Small ribosomal subunit protein bS16 from bacteria poses a problem of mixed chemistry. Its site is rich in arginine and lysine, interspersed with acidic, aromatic and aliphatic side chains, and a binder must make up for the water it strips from any polar group it covers. All structures and binding effects described here are computed, and none is an experimental measurement.

The target sequence is: MVVIRLARGGAKKRPFFNIVATDSRNRRDGRFIERVGYYNPIAPEGTGLSVNAERLAYWTGVGAQLSPTVARLVKKVA

The starting design is a 76-residue minibinder: GSEEEELSEEEKREFTYKMERILDGMVEGVSTDKLIELYKKMTPDQKYVTRMAAKIIKDLDPALYEEFMRKVEALQ

Structure prediction before any mutation:
Amino acid sequence: MVVIRLARGGAKKRPFFNIVATDSRNRRDGRFIERVGYYNPIAPEGTGLSVNAERLAYWTGVGAQLSPTVARLVKKVA
Amino acid sequence: GSEEEELSEEEKREFTYKMERILDGMVEGVSTDKLIELYKKMTPDQKYVTRMAAKIIKDLDPALYEEFMRKVEALQ
Repeated sequence: MVVIRLARGGAKKRPFFNIVATDSRNRRDGRFIERVGYYNPIAPEGTGLSVNAERLAYWTGVGAQLSPTVARLVKKVA
Repeated sequence: GSEEEELSEEEKREFTYKMERILDGMVEGVSTDKLIELYKKMTPDQKYVTRMAAKIIKDLDPALYEEFMRKVEALQ
């Protein structure tokens, strides 16, 4: 099953979060299939979040589940 | 090669797992006391990044964010 979730990226002192499609069986490996967005927590409020709606719609259309956090984030950008 | 080196895949995996439990727990209504127990087990770097990630919750549910951050601050 594919899940859309946040994954830590960036540098050690410069946190950055990817929004990724990943196989739920591989969640502990840190690998993912595709990045569909990002969240930059140090960007100005309201400007650090991006989601590729086309890619998100593709994954949800084939049955991917959103993590609780991503589900709330997607609602915010809609 | 500077002070801003990439995290190893192992570090990313471990952190993603811990961060996911905290953030999803907050959104799903897990008690803040339980989340603080998990936070206390984090390394200093993990704690820092978790506090930065929690800003997502500030935009979604400010009261929940403030409750969590209040308890985090009490650990200091």

The binder meets the target through its N-terminal loop and helices 1 and 3. Each mutant is compared with the working design, the best sequence up to that point.

Scoring M52S suggests essentially unchanged predicted binding to the target. Met52, in binder helix 3, lies against target Pro15, Pro41 and Ile42, whereas serine reaches only Pro15. The contacts made by the longer side chain apparently contribute little, and the working design stays as it is.

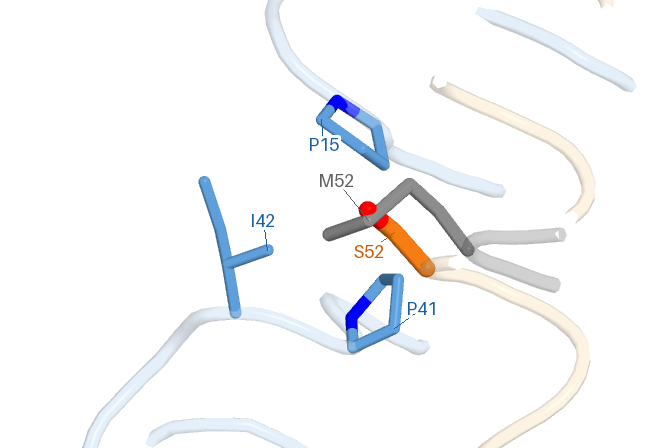
M52S near target Pro15, Pro41 and Ile42, with the old side chain in gray, the new one in orange and target residues in blue. Throughout, dashed lines are the polar contacts of just the one model drawn; the text goes by what most predictions agree on, which may be fewer bonds.

In the D59I variant, predicted recognition of the target is greatly improved. Asp59, in helix 3, forms a salt bridge with target Lys76 but also sits near the like charge of Glu45. Isoleucine gives up the bridge and rests on target Tyr39. Binder Lys55 also settles against that ring, while binder Leu23 loses its packing on target Thr69. The gain plausibly combines relief of repulsion with new nonpolar contact, and D59I is carried forward.

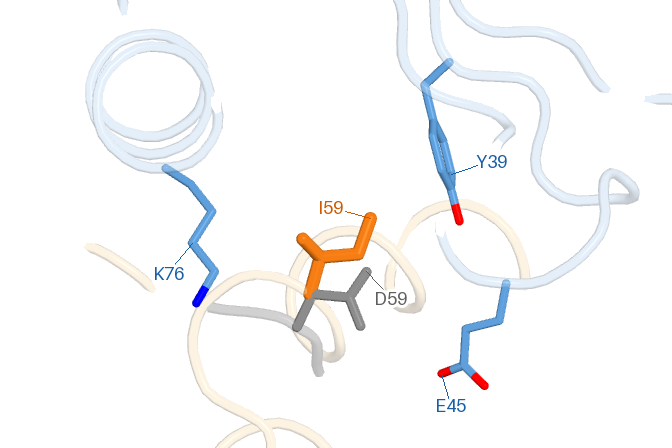
D59I with target Tyr39, Glu45 and Lys76.

If the binder is given I59K, it is expected to bind the target worse. Lysine leaves target Tyr39 and only grazes Glu45, Gly46 and Lys76. Binder Lys55 also loses its contact with Tyr39 and its hydrogen bond to the backbone of target Pro41. Since both charged residues fare worse than isoleucine, nonpolar packing appears to matter here beyond the removal of a negative charge. Ile59 is retained.

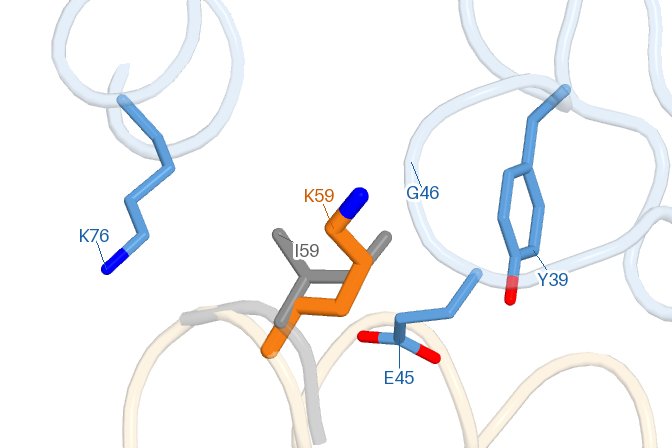
I59K with target Tyr39, Glu45, Gly46 and Lys76.

Against the target, the K58W form is predicted to perform on a par with the working design. Lys58 of helix 3 makes a salt bridge with target Glu45, and tryptophan instead leans against that residue. The exchange brings no evident benefit and is not adopted.

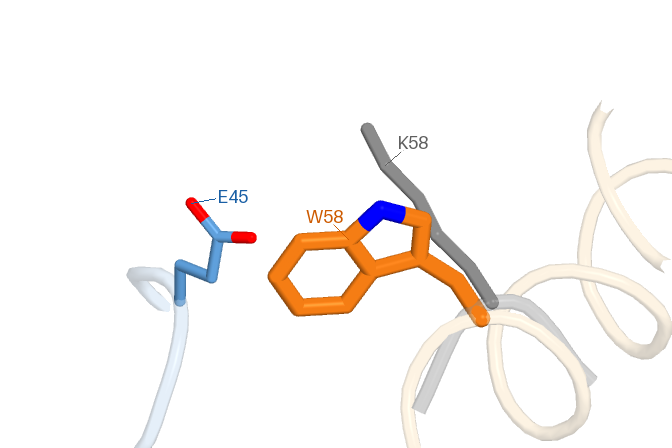
K58W beside target Glu45.

The K58N variant is modelled as about as good a binder as the working design. Asparagine loses the bridge to target Glu45 and makes no lasting contact in its place. The ion pair therefore seems dispensable, as is common where water competes for both charges. The working design is unchanged.

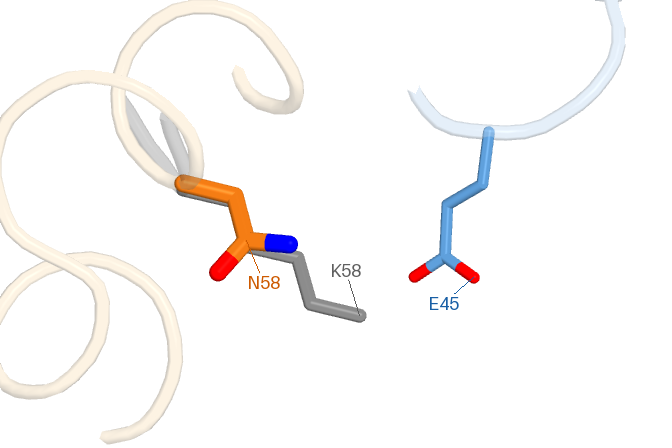
K58N beside target Glu45.

Scoring Y17Q suggests little change in predicted binding. Tyr17, in helix 1, lies against target Arg27, while glutamine has no persistent partner. Binder Arg13 picks up contact with Arg27, which may offset the missing ring. The mutation is not kept.

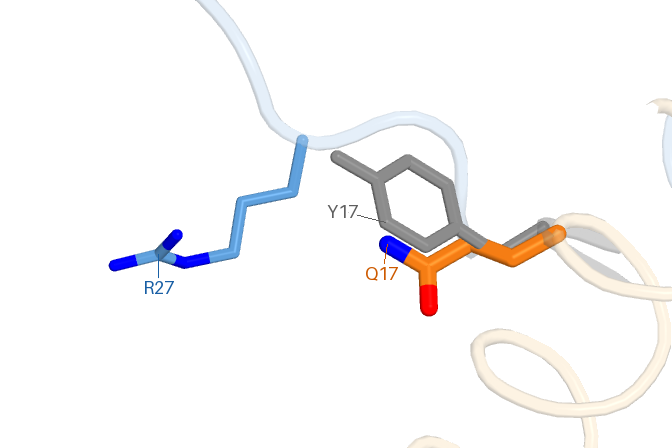
Y17Q near target Arg27.

In the K58R variant, computed recognition of the target is about equal to that of the working design. Arginine preserves the salt bridge to target Glu45 and adds packing against it, and binder Glu4 pairs with target Arg14. With lysine, tryptophan, asparagine and arginine all performing alike, position 58 appears broadly tolerant. Lys58 remains.

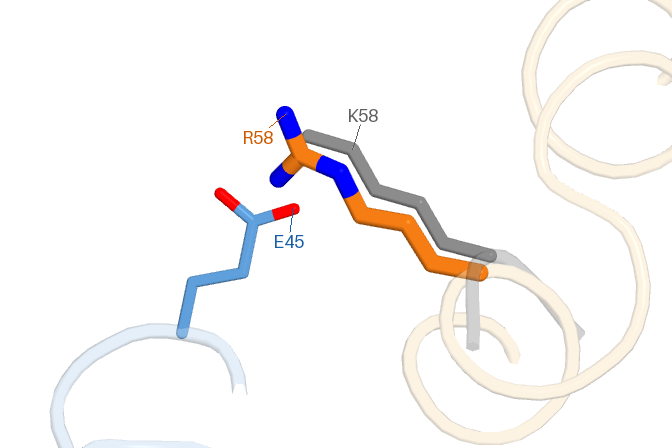
K58R beside target Glu45.

Given E9V, the binder is predicted to bind the target no differently. Glu9, early in helix 1, has no stable contact with the target, and valine merely brushes target Asp29 and Gly30. The position is probably too peripheral for a nonpolar group to bury much surface, and Glu9 stays.

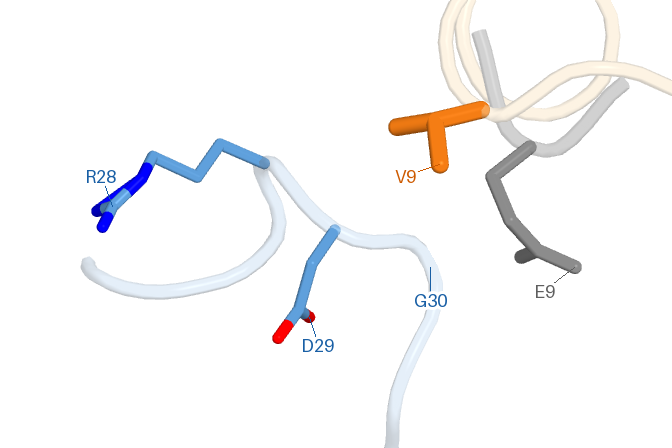
E9V near target Arg28, Asp29 and Gly30.

The E4G form is expected to perform about as well as the working design. Glu4, in the N-terminal loop, makes only glancing contact with target Ala11 and Arg14. Glycine removes this, and binder Arg13 ceases to pack against target Asp29. Neither loss seems important, and the mutation is set aside.

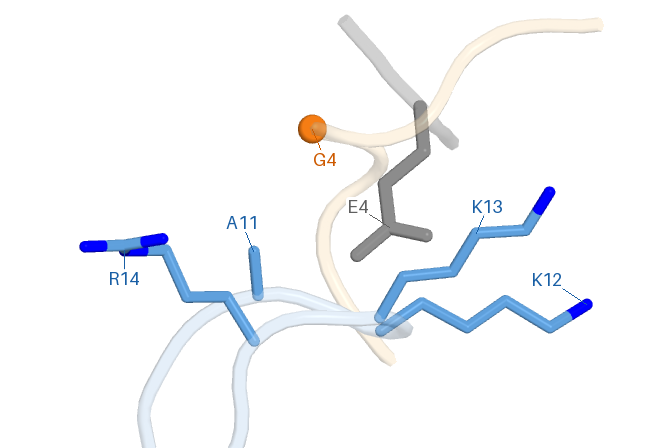
E4G with target Ala11, Lys12, Lys13 and Arg14.

The L60I variant is predicted to be a better binder than the working design. Leu60, in helix 3, contacts Arg72, Leu73 and Lys76 on a target helix, and isoleucine keeps Arg72 and Leu73. Binder Ile59 now reaches Leu73 too, and binder Leu23 gains packing and a backbone hydrogen bond with target Thr69. The two isomers are similarly hydrophobic, so the benefit probably comes from shape, with the β-branched side chain letting both binder helices seat more closely. L60I joins D59I in the working design.

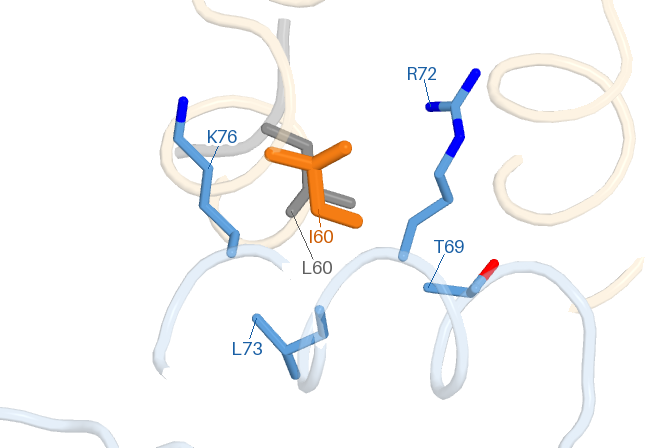
L60I with target Thr69, Arg72, Leu73 and Lys76.

Scoring I59K in this new background suggests poorer predicted binding. Lysine contacts target Leu49 in place of Tyr39 and Leu73. Binder Met52 parts from target Phe17, and binder Lys55 again loses its hydrogen bond to target Pro41. A new salt bridge between binder Glu5 and target Lys12 evidently does not compensate. The result supports a nonpolar residue against Tyr39, and Ile59 is kept.

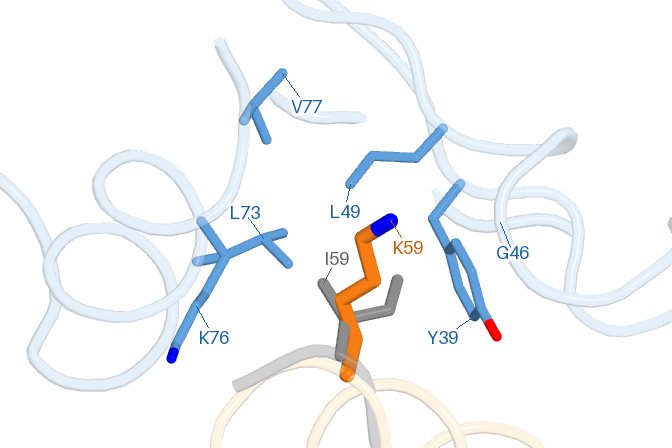
I59K among target residues including Tyr39, Leu49, Leu73 and Lys76.

In the E6D variant, predicted recognition roughly matches that of the working design. Glu6, in the binder's N-terminal loop, only skims target Lys12. The shorter aspartate keeps the charge but holds no contact, while binder Leu7 gains one with target Ala11. These small shifts seem immaterial, and Glu6 remains.

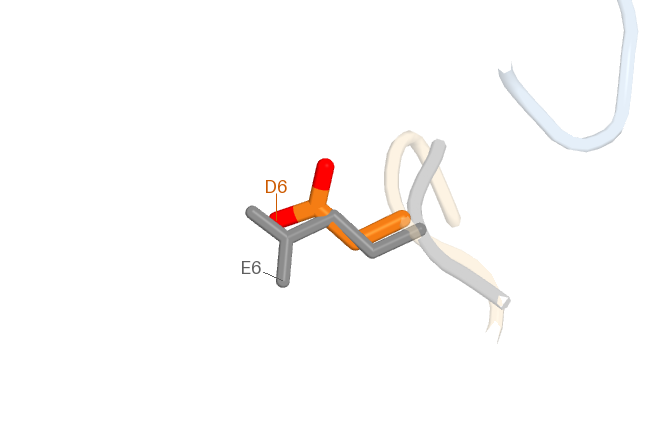
E6D, with no target residue near enough to be drawn.

If the binder is given D24T, it is predicted to bind less well. Asp24, in helix 1, rests on target Pro68 and hydrogen-bonds to both the backbone and the side chain of Thr69. A carboxylate suits such a spot near the start of a helix, where backbone NH groups lack partners. Threonine keeps only the Pro68 contact. The bond from binder Leu23 to Thr69 also disappears, as does the bridge from binder Glu20 to target Arg5. Loss of this polar network is the probable cause, and Asp24 is retained.

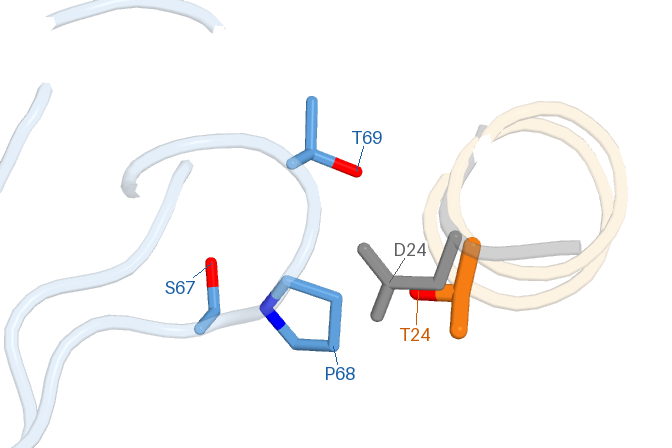
D24T with target Ser67, Pro68 and Thr69.

Against the target, the L23N form is predicted to perform far worse than the working design. Leu23, in helix 1, packs against target Thr69 and bonds to it through the binder backbone. Asparagine holds no contact there, and the binder adopts a different pose. The leucine may be needed to position the helix, a role that a smaller polar amide would fill poorly. The mutation is discarded.

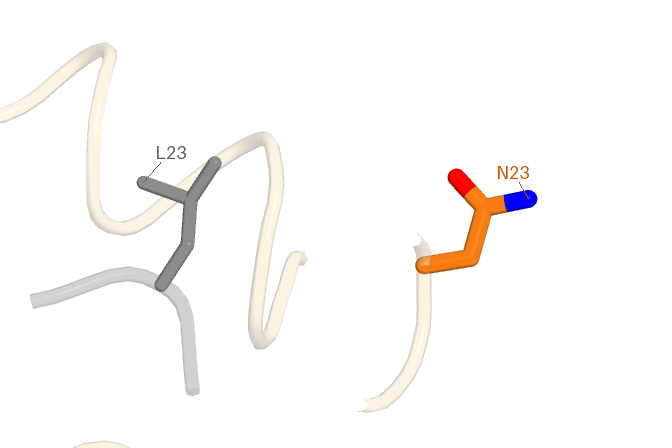
L23N, with the old binder superimposed on the new pose and no target residue near enough to be drawn.

The I60Q variant is modelled as a much worse binder than the working design. Glutamine still touches target Arg72 and Leu73 and adds a hydrogen bond to the Thr69 backbone. Salt bridges appear elsewhere, including one from binder Asp61 to target Arg72, although binder Met52 leaves target Phe17. The contacts alone do not explain so large a drop. One possibility is the cost of taking an amide out of water at a site that accepts leucine and isoleucine. Ile60 stays.

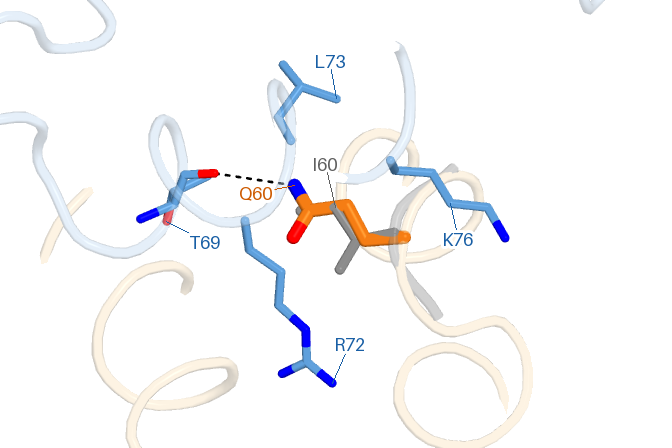
I60Q with target Thr69, Arg72, Leu73 and Lys76.

Scoring V27Y suggests much poorer predicted binding. Val27, in helix 1, fits against target Pro68, Thr69 and Arg72, whereas tyrosine makes only marginal contact with Arg72. Binder Asp24 loses the hydrogen bond from its backbone to Thr69, and binder Met52 loses contact with target Phe17. The ring is probably too large for this close approach between helices, and Val27 is kept.

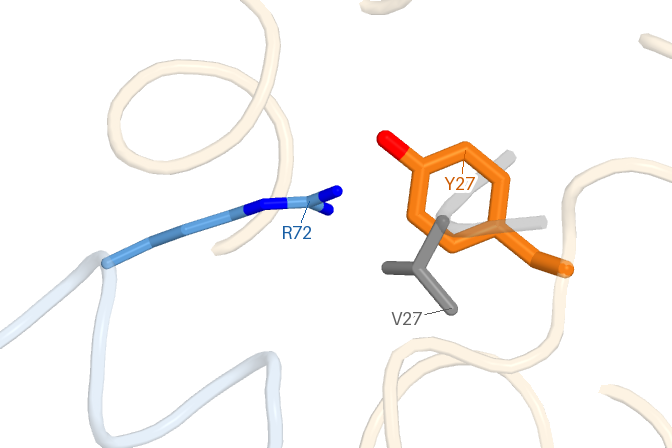
V27Y near target Arg72, with the old binder superimposed on the new pose.

In the V49D variant, predicted recognition is greatly improved over the working design. Val49, in helix 3, lies against target Arg8, Pro15 and Phe17. Aspartate keeps Pro15, gives up Phe17 and forms a salt bridge with Arg8, while the binder's own Lys12 gains contact with target Gly9. Arg8 is also flanked by binder Leu7 and Phe15, so a countercharge may be especially valuable in these partly shielded surroundings. V49D is carried forward.

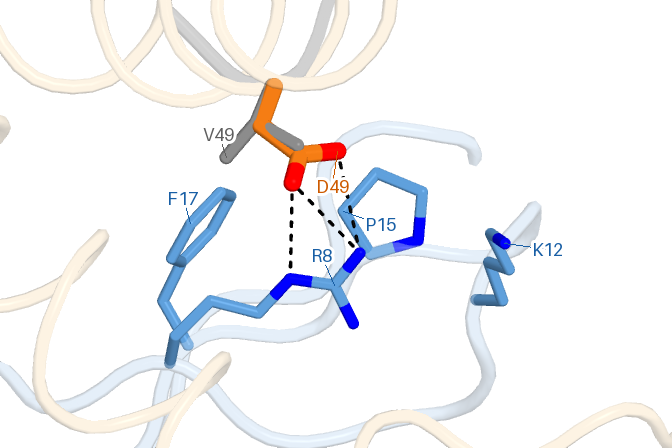
V49D with target Arg8, Lys12, Pro15 and Phe17.

Given I56W, the binder is expected to bind the target far worse. Ile56, in helix 3, sits against target Leu6, Tyr39 and Leu73. Tryptophan touches all of these and also target Phe17, Ile19 and Leu49, so lost contacts cannot account for the result. The indole may overfill a hydrophobic recess that isoleucine occupies comfortably. Ile56 remains.

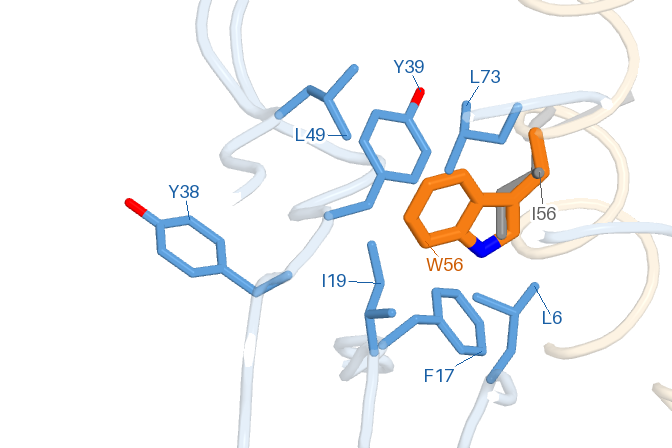
I56W among target Leu6, Phe17, Ile19, Tyr38, Tyr39, Leu49 and Leu73.

The D24H form is expected to perform worse than the working design. Histidine lies against target Pro68 and Thr69 but makes none of the hydrogen bonds of Asp24. Binder Leu23 loses its bond to Thr69 and binder Met19 its contact with target Ala7, although the backbone of binder Val27 gains a bond to target Arg72. As with threonine, packing seems a poor substitute for the network around the carboxylate, and Asp24 is retained.

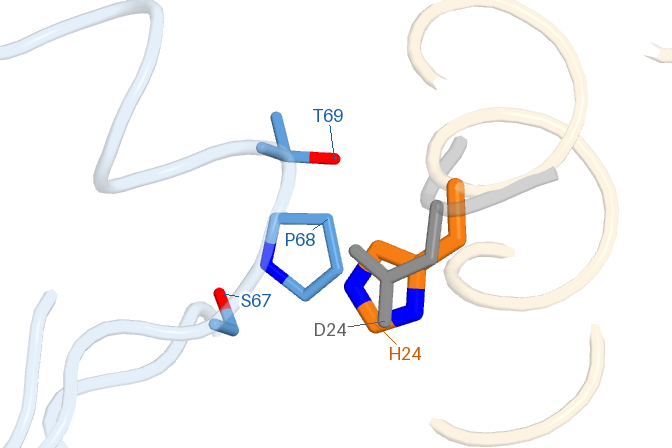
D24H with target Ser67, Pro68 and Thr69.

The best design overall is V49D+D59I+L60I. It is predicted to bind far better than the starting design, and its interface is modelled with confidence.

Its sequence is: GSEEEELSEEEKREFTYKMERILDGMVEGVSTDKLIELYKKMTPDQKYDTRMAAKIIKIIDPALYEEFMRKVEALQ

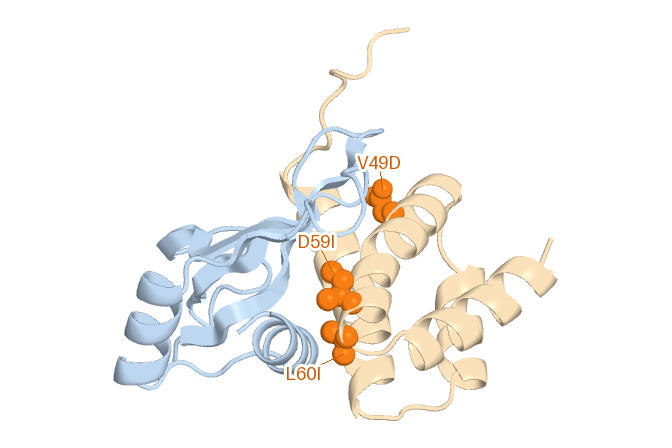
The whole final complex, with the target in pale blue, the binder in pale orange and the side chains of V49D+D59I+L60I as orange spheres.

The predictions favor a binder whose helix 3 combines a well-placed negative charge with a compact aliphatic face. Aspartate at position 49 pairs with target Arg8, while isoleucines at 56, 59 and 60 cover the patch formed by target Leu6, Tyr39, Arg72 and Leu73. On helix 1, the favored residues are leucine at 23, a hydrogen-bonding aspartate at 24 and a small valine at 27, which together hold the target helix around Pro68 and Thr69. Binder positions 4, 6, 9, 17, 52 and 58 tolerate the mutations tested but gain nothing evident from them.

The changes to avoid are bulky aromatics at binder positions 27 and 56, polar amides at 23 and 60, a charge of either sign at 59, and replacements at 24 that give up the hydrogen bonds to target Thr69. Although the site is basic overall, the predictions reward negative charge selectively. It is favored opposite target Arg8 and at the start of the target helix, whereas the surface around target Tyr39 is better met by hydrophobic side chains of moderate size.